The target is the putative HNH nuclease YajD from Companilactobacillus.

Target sequence: MFVRRCKHSGCHNLVSGNSPFCSKHMADLSAYEERIAKQRSHIKRHQQEYNATARAANDERKQRDGFYHSIEWKHIRLSVLERDNYVCQYCYRFGIVRPANTVDHIVPGQVAPELIRDTSNLATICRECHRRKTDWEHKFYHTGYKNNNQKIQKDILLKGISELPNFSK

Starting minibinder: MSKEELLKKYKETQKRQLKTFKKPMKQIKEARKKGNIKKAKKLKKEYFEMLETFYKENKKLLKQLQ

A model of the two together, with the target as the first chain:
Amino acid sequence: MFVRRCKHSGCHNLVSGNSPFCSKHMADLSAYEERIAKQRSHIKRHQQEYNATARAANDERKQRDGFYHSIEWKHIRLSVLERDNYVCQYCYRFGIVRPANTVDHIVPGQVAPELIRDTSNLATICRECHRRKTDWEHKFYHTGYKNNNQKIQKDILLKGISELPNFSK
Amino acid sequence: MSKEELLKKYKETQKRQLKTFKKPMKQIKEARKKGNIKKAKKLKKEYFEMLETFYKENKKLLKQLQ
Repeated sequence: MFVRRCKHSGCHNLVSGNSPFCSKHMADLSAYEERIAKQRSHIKRHQQEYNATARAANDERKQRDGFYHSIEWKHIRLSVLERDNYVCQYCYRFGIVRPANTVDHIVPGQVAPELIRDTSNLATICRECHRRKTDWEHKFYHTGYKNNNQKIQKDILLKGISELPNFSK
Repeated sequence: MSKEELLKKYKETQKRQLKTFKKPMKQIKEARKKGNIKKAKKLKKEYFEMLETFYKENKKLLKQLQ
């Protein structure tokens, strides 16, 4: 049989069994039980919110991956390439005609999934601009593996190519 | 050539290059719409060769501006 101390602040009375309070401090029991129930409810709710957030992030990634293999994406991609005359728009901003056959999101789909089909958020990009833009995006939006649990920054979206750094160098 | 003359030439080159995109792009689109994929691929290859020429011209002018 184990003996424990009464949980009332400053009380040194001993209690046997599972009771948290001695007979002198049984008035504290109701408030204590309410706090424990509230704490357990809060922990359970927090775990449910975390699990739902993690499942939603995985589902979003699966939907994006499926979209990029879709017939819809192939049509959108082609329309953007032809709109841009197969010229890298990040180079063309600075007067450089550089051929390109890749389309990329101005604001990444991971940051703004609602813009993934929006052709105003799509631009033809060459390989070098894409590499530099990706490196910049990892720092600005907190995307990428090296940002170690930082929240994706969604508060400031740079939606125009003219607002971005010069990636054409 | 002065820096101001090089900038003017660069802007004029950009305007000229922009005017030359329209016809080849129309021809590529028309071949694709008709289902002539072989013709569309050939026209696109020729178009990319033209763009590479423009790119080399742009790089030469930019190097002179530095």

All structures and changes in binding described here are predictions, not measurements.

## Variant 1: Positions 29 and 33

What happens when the binder's Lys29 goes to Arg and Lys33 to Glu?

Result: The pair is expected to help, and this becomes the parent sequence. The contacts do not explain the gain: Lys29 rests against the target's Glu82, Arg29 only grazes it in this model, and position 33 has no lasting contact either way.

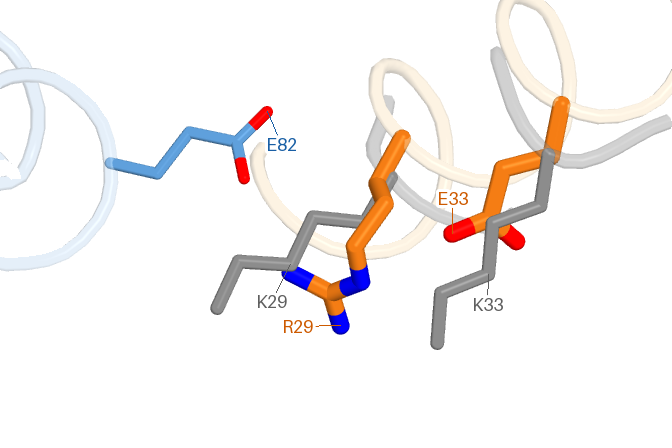
Lys29 to Arg and Lys33 to Glu with the target's Glu82, showing old side chains in gray, new in orange and target residues in blue. Dashes in these pictures mark polar contacts in a single prediction; the discussion ignores those that don't recur across predictions.

## Variant 2: Positions 21 and 55

How does the binder respond to Phe21 to Asn with Tyr55 to Leu?

Result: Together they are expected to hurt badly. Of the target's Asn85, Val87 and Val97, position 21 keeps only Val97. Position 55 loses its contacts with target Ile96 and Val97 and its hydrogen bond to Arg98. Either loss could be responsible.

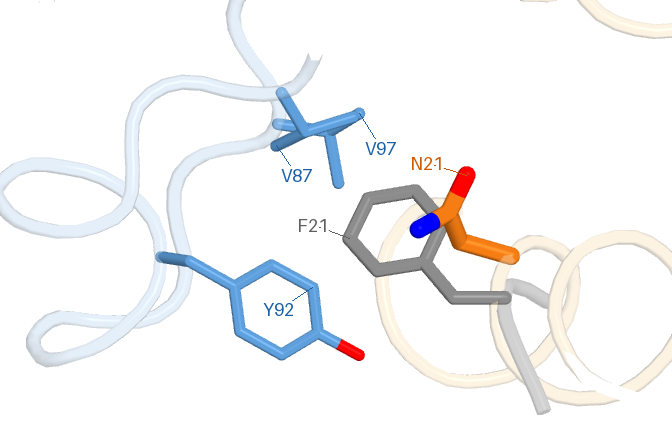
Phe21 to Asn near target Val87, Tyr92 and Val97, with the old binder overlaid on the new pose.

## Variant 3: Position 47

What does Tyr47 to His do in the binder's second helix?

Result: Little change is predicted, so the parent sequence stays. Histidine touches the target's Asn85 less, but keeps the hydrogen bond to its backbone and the contact with Tyr86. A smaller polar ring seems sufficient.

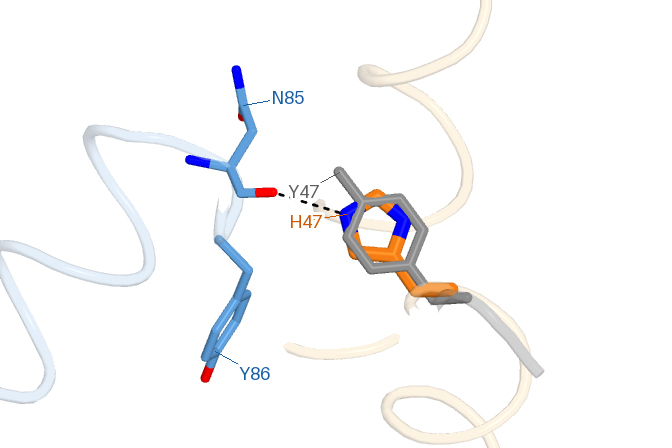
Tyr47 to His beside target Asn85 and Tyr86.

## Variant 4: Position 54

And the binder's Phe54 to Leu?

Result: This is expected to hurt considerably. Leucine is still hydrophobic, but apparently too short to stay against the target's Val97 as the ring does. One helical turn away, the binder's Asn58 also loses hold of target Ile96 and the Val97 backbone.

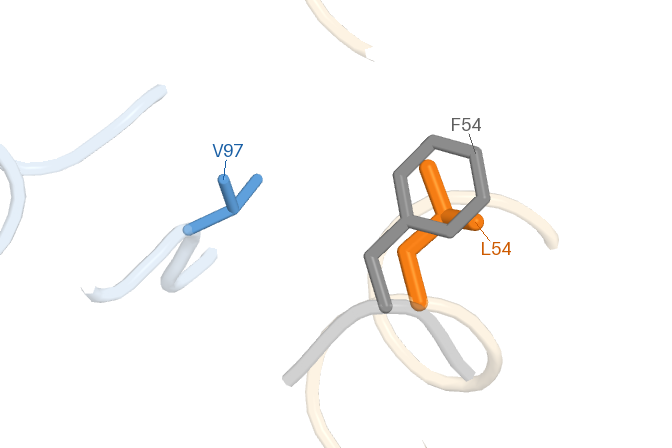
Phe54 to Leu with target Val97.

## Variant 5: Position 52

Does the binder's Glu52 to Asp matter?

Result: The substitution is expected to hurt. Glutamate lies against the target's Pro99, while aspartate, with the same charge and one carbon fewer, scarcely reaches it. Length is the likely issue.

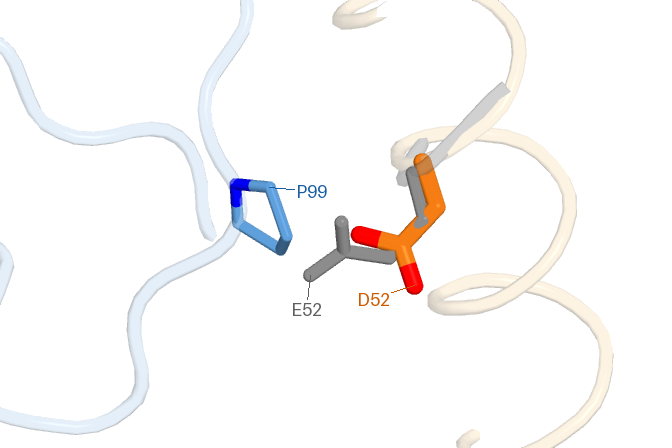
Glu52 to Asp beside target Pro99.

## Variant 6: Position 55

What follows from the binder's Tyr55 to Asp?

Result: Expect it to hurt a great deal. Tyrosine spans the target's Ile96, Val97 and Arg98, hydrogen-bonding to the last. Aspartate only brushes Arg98, so its complementary charge seems a poor exchange for the ring's broad surface.

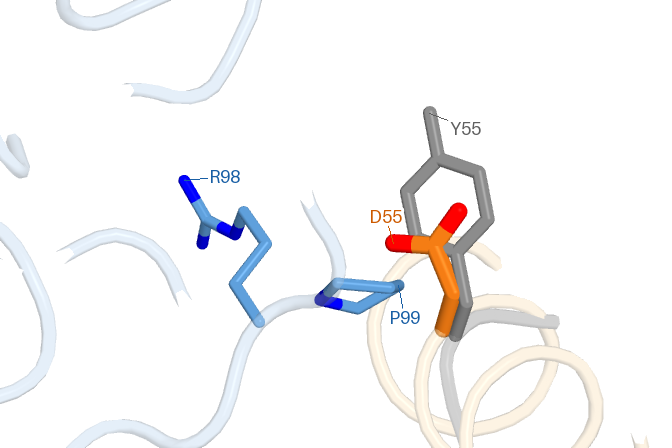
Tyr55 to Asp near target Arg98 and Pro99, with the old binder overlaid on the new pose.

## Variant 7: Position 21

How does the binder take Phe21 to Tyr?

Result: The added hydroxyl is expected to hurt severely. The ring keeps the target's Val87 and Val97 but trades Asn85 for Tyr92. The binder shifts, and its Tyr10 leaves target Phe94 and Gly95. This site may have no room for a polar tip.

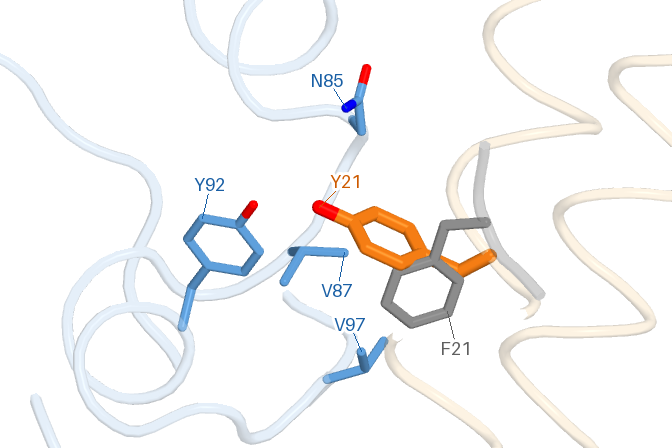
Phe21 to Tyr among target Asn85, Val87, Tyr92 and Val97, with the old binder overlaid on the new pose.

## Variant 8: Position 54

What about Phe54 to Tyr in the binder?

Result: This is expected to help, and Tyr54 joins Arg29 and Glu33 in the parent sequence. Both rings lean on the target's Val97, the contact leucine loses. No new interaction accounts for tyrosine's advantage.

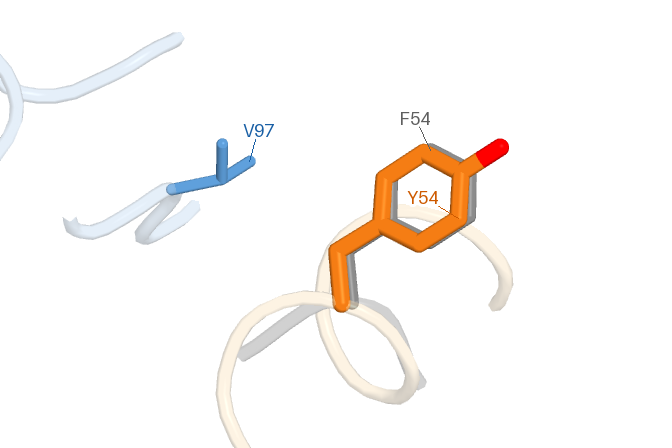
Phe54 to Tyr with target Val97.

## Variant 9: Positions 29 and 48

How do the binder's Arg29 to Glu and Phe48 to Tyr fare together?

Result: The combination is expected to hurt heavily. Glu29 brings a negative charge close to the target's Glu82, which it probably repels. Phe48 meets target Tyr86, Pro99, Ala100 and Asn101, whereas Tyr48 keeps only Tyr86. The two effects cannot be separated.

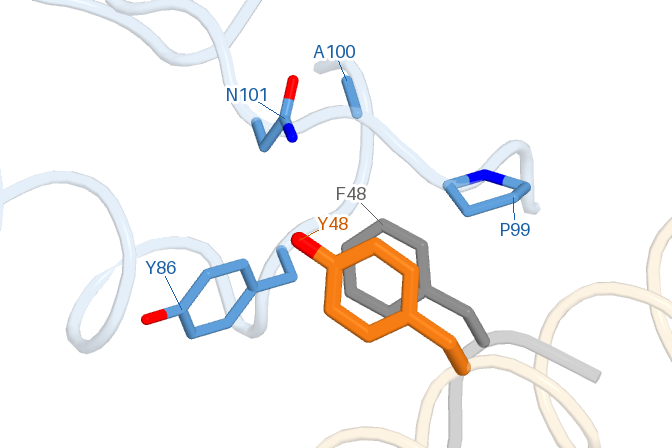
Phe48 to Tyr near target Tyr86, Pro99, Ala100 and Asn101.

## Variant 10: Position 21

What comes of the binder's Phe21 to Thr?

Result: Threonine is expected to hurt markedly. It hardly reaches the target's Asn85 and leaves both Val87 and Val97. Alongside the tyrosine result, this suggests the site needs phenylalanine's size and its nonpolar character.

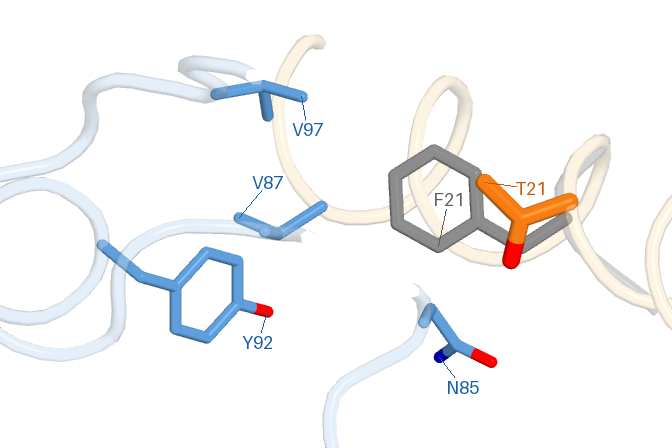
Phe21 to Thr near target Asn85, Val87, Tyr92 and Val97.

## Variant 11: Positions 47 and 58

What if the binder takes Tyr47 to Ile and Asn58 to Phe?

Result: These are expected to hurt greatly, and the binder cannot be placed reliably, so its new contacts are unknown. The original residues hydrogen-bond to the target backbone at Asn85 and Val97, respectively. Neither replacement side chain can do that, which may explain the loss.

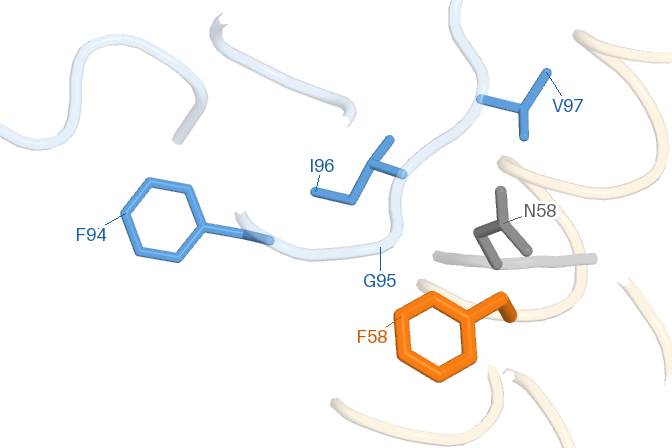
Asn58 to Phe near target Phe94, Gly95, Ile96 and Val97, with the variant overlaid on the earlier pose.

## Variant 12: Positions 14 and 32

Where do Gln14 to Asn and Arg32 to Tyr leave the binder?

Result: The prediction is that they hurt substantially. Asn14 stays against the target's Gly95 and adds a backbone hydrogen bond there. Tyr32 gives up arginine's contact with target Leu78 and its salt bridge to Glu82. That is the likelier cause, though it is not tested alone.

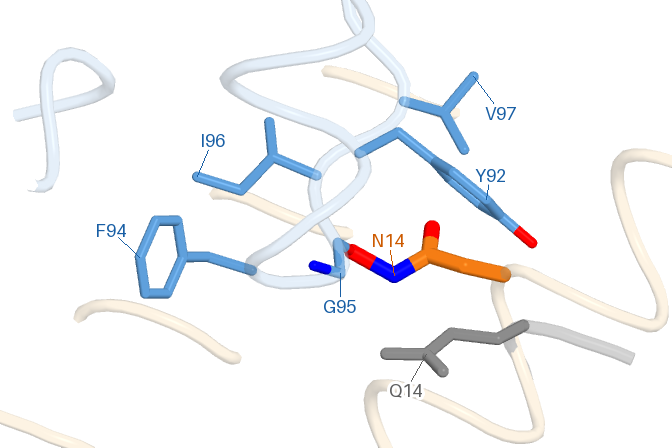
Gln14 to Asn near target Tyr92 and Phe94 through Val97.

## Variant 13: Position 10

What is the effect of the binder's Tyr10 to Gln?

Result: Predicted binding is about level, and the parent sequence is retained. Tyr10's hydrogen bonds to the backbone of target Phe94 and Gly95 disappear, leaving a faint touch on Phe94. Those bonds seem dispensable, so their loss in other variants probably explains little.

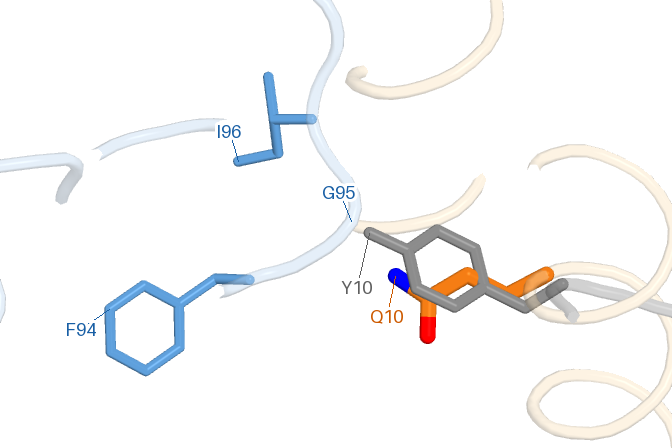
Tyr10 to Gln near target Phe94, Gly95 and Ile96.

## Variant 14: Positions 14 and 25

How about Gln14 to Phe with Met25 to Val in the binder?

Result: The pair is expected to make little difference and is not kept. Phe14 extends from the target's Gly95 to Tyr92 and Val97, while the smaller Val25 preserves methionine's contacts with target Glu82, Asn85 and Tyr86. Both may be tolerated, or their effects may cancel.

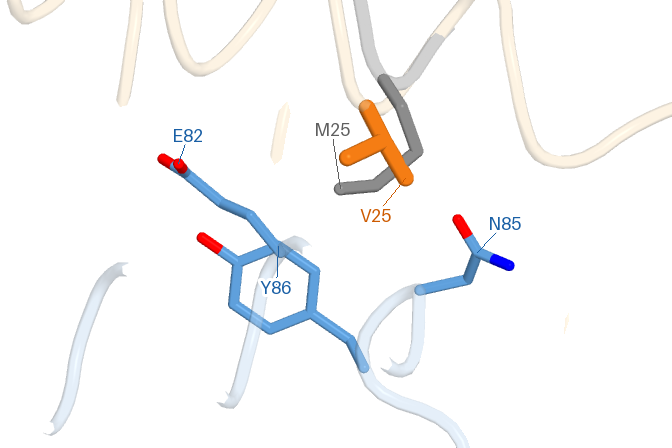
Met25 to Val beside target Glu82, Asn85 and Tyr86.

## Variant 15: Positions 44 and 48

What do Lys44 to Glu and Phe48 to Ser do to the binder?

Result: They are expected to hurt sharply, and no dependable binding position emerges. In the parent sequence, both residues touch the target's Tyr86, and Lys44 hydrogen-bonds to Asn101. Reversing a charge and removing a ring plausibly dismantles this patch, though each substitution's share is unknown.

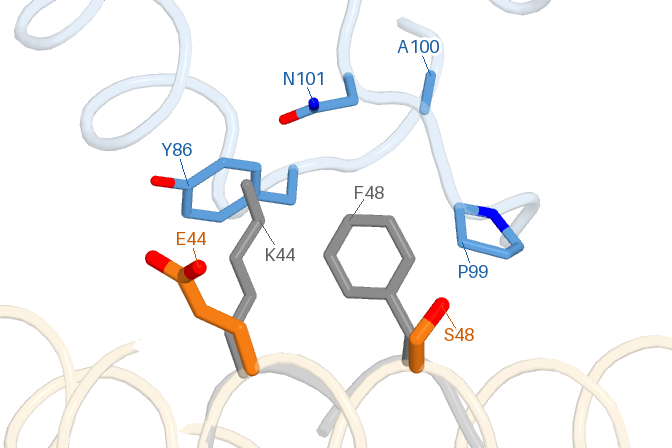
Lys44 to Glu and Phe48 to Ser near target Tyr86, Pro99, Ala100 and Asn101, with the variant overlaid on the earlier pose.

## Variant 16: Position 58

How does the binder's Asn58 to Val turn out?

Result: Valine is expected to hurt a lot. Asparagine touches the target's Ile96 and hydrogen-bonds to the Val97 backbone, and valine does neither. Despite those hydrophobic neighbours, the site appears to need a partner for the backbone.

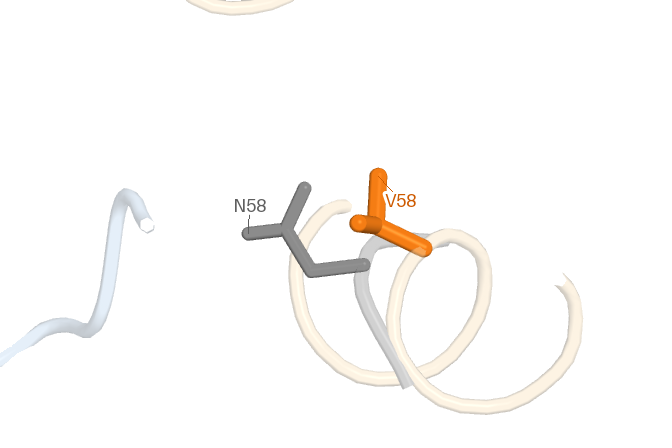
Asn58 to Val, with the old binder overlaid on the new pose and no target residue close enough to draw.

## Variant 17: Position 47

What happens with the binder's Tyr47 to Asn?

Result: This is expected to hurt. Asparagine loses the backbone hydrogen bond to the target's Asn85 and only skims that residue and Tyr86. Since histidine holds on, polarity probably needs the reach of a ring here.

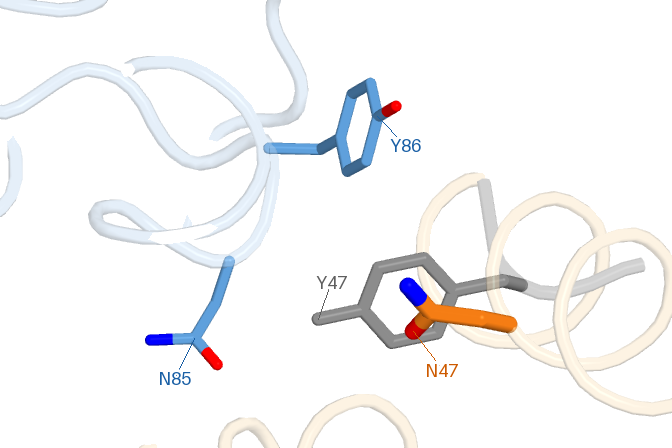
Tyr47 to Asn beside target Asn85 and Tyr86.

## Variant 18: Position 52

What does Glu52 to Trp bring the binder?

Result: It is expected neither to help nor to hurt appreciably, so Glu52 stays. Tryptophan keeps contact with the target's Pro99 and adds Arg98. With the aspartate result, this suggests reach matters more than charge.

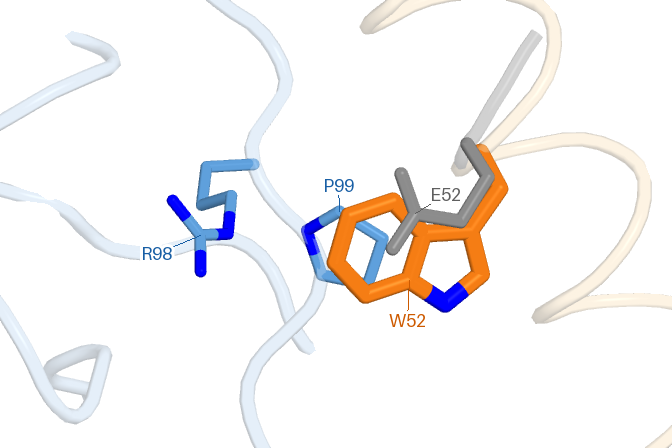
Glu52 to Trp beside target Arg98 and Pro99.

## What the target wants

The best design is variant 8, carrying Lys29 to Arg, Lys33 to Glu and Phe54 to Tyr. Its interface is modelled with confidence, and it is predicted to bind far better than the starting design.

Final sequence: MSKEELLKKYKETQKRQLKTFKKPMKQIREAREKGNIKKAKKLKKEYFEMLETYYKENKKLLKQLQ

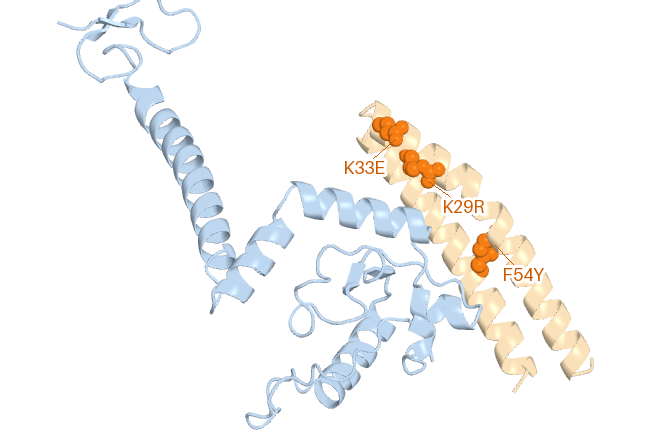
The final complex, with the target pale blue, the binder pale orange and the side chains that differ from the start as orange spheres.

The predictions favor aromatic rings against the target's loops at Asn85 to Val87 and Ile96 to Asn101. On the binder, that means phenylalanine at 21, tyrosine at 54 and 55, and tyrosine or histidine at 47. They also favor Asn58 for its backbone hydrogen bond and a side chain at 52 long enough to reach target Pro99.

Paired substitutions give less certain support for keeping the binder's Phe48 and Lys44, along with positive charges at 29 and 32 facing target Glu82. Binder positions 10, 14 and 25 look more forgiving. The predictions argue against a hydroxyl on the ring at 21, small or non-aromatic replacements for the central rings, and nonpolar residues where a side chain bonds to the target's backbone.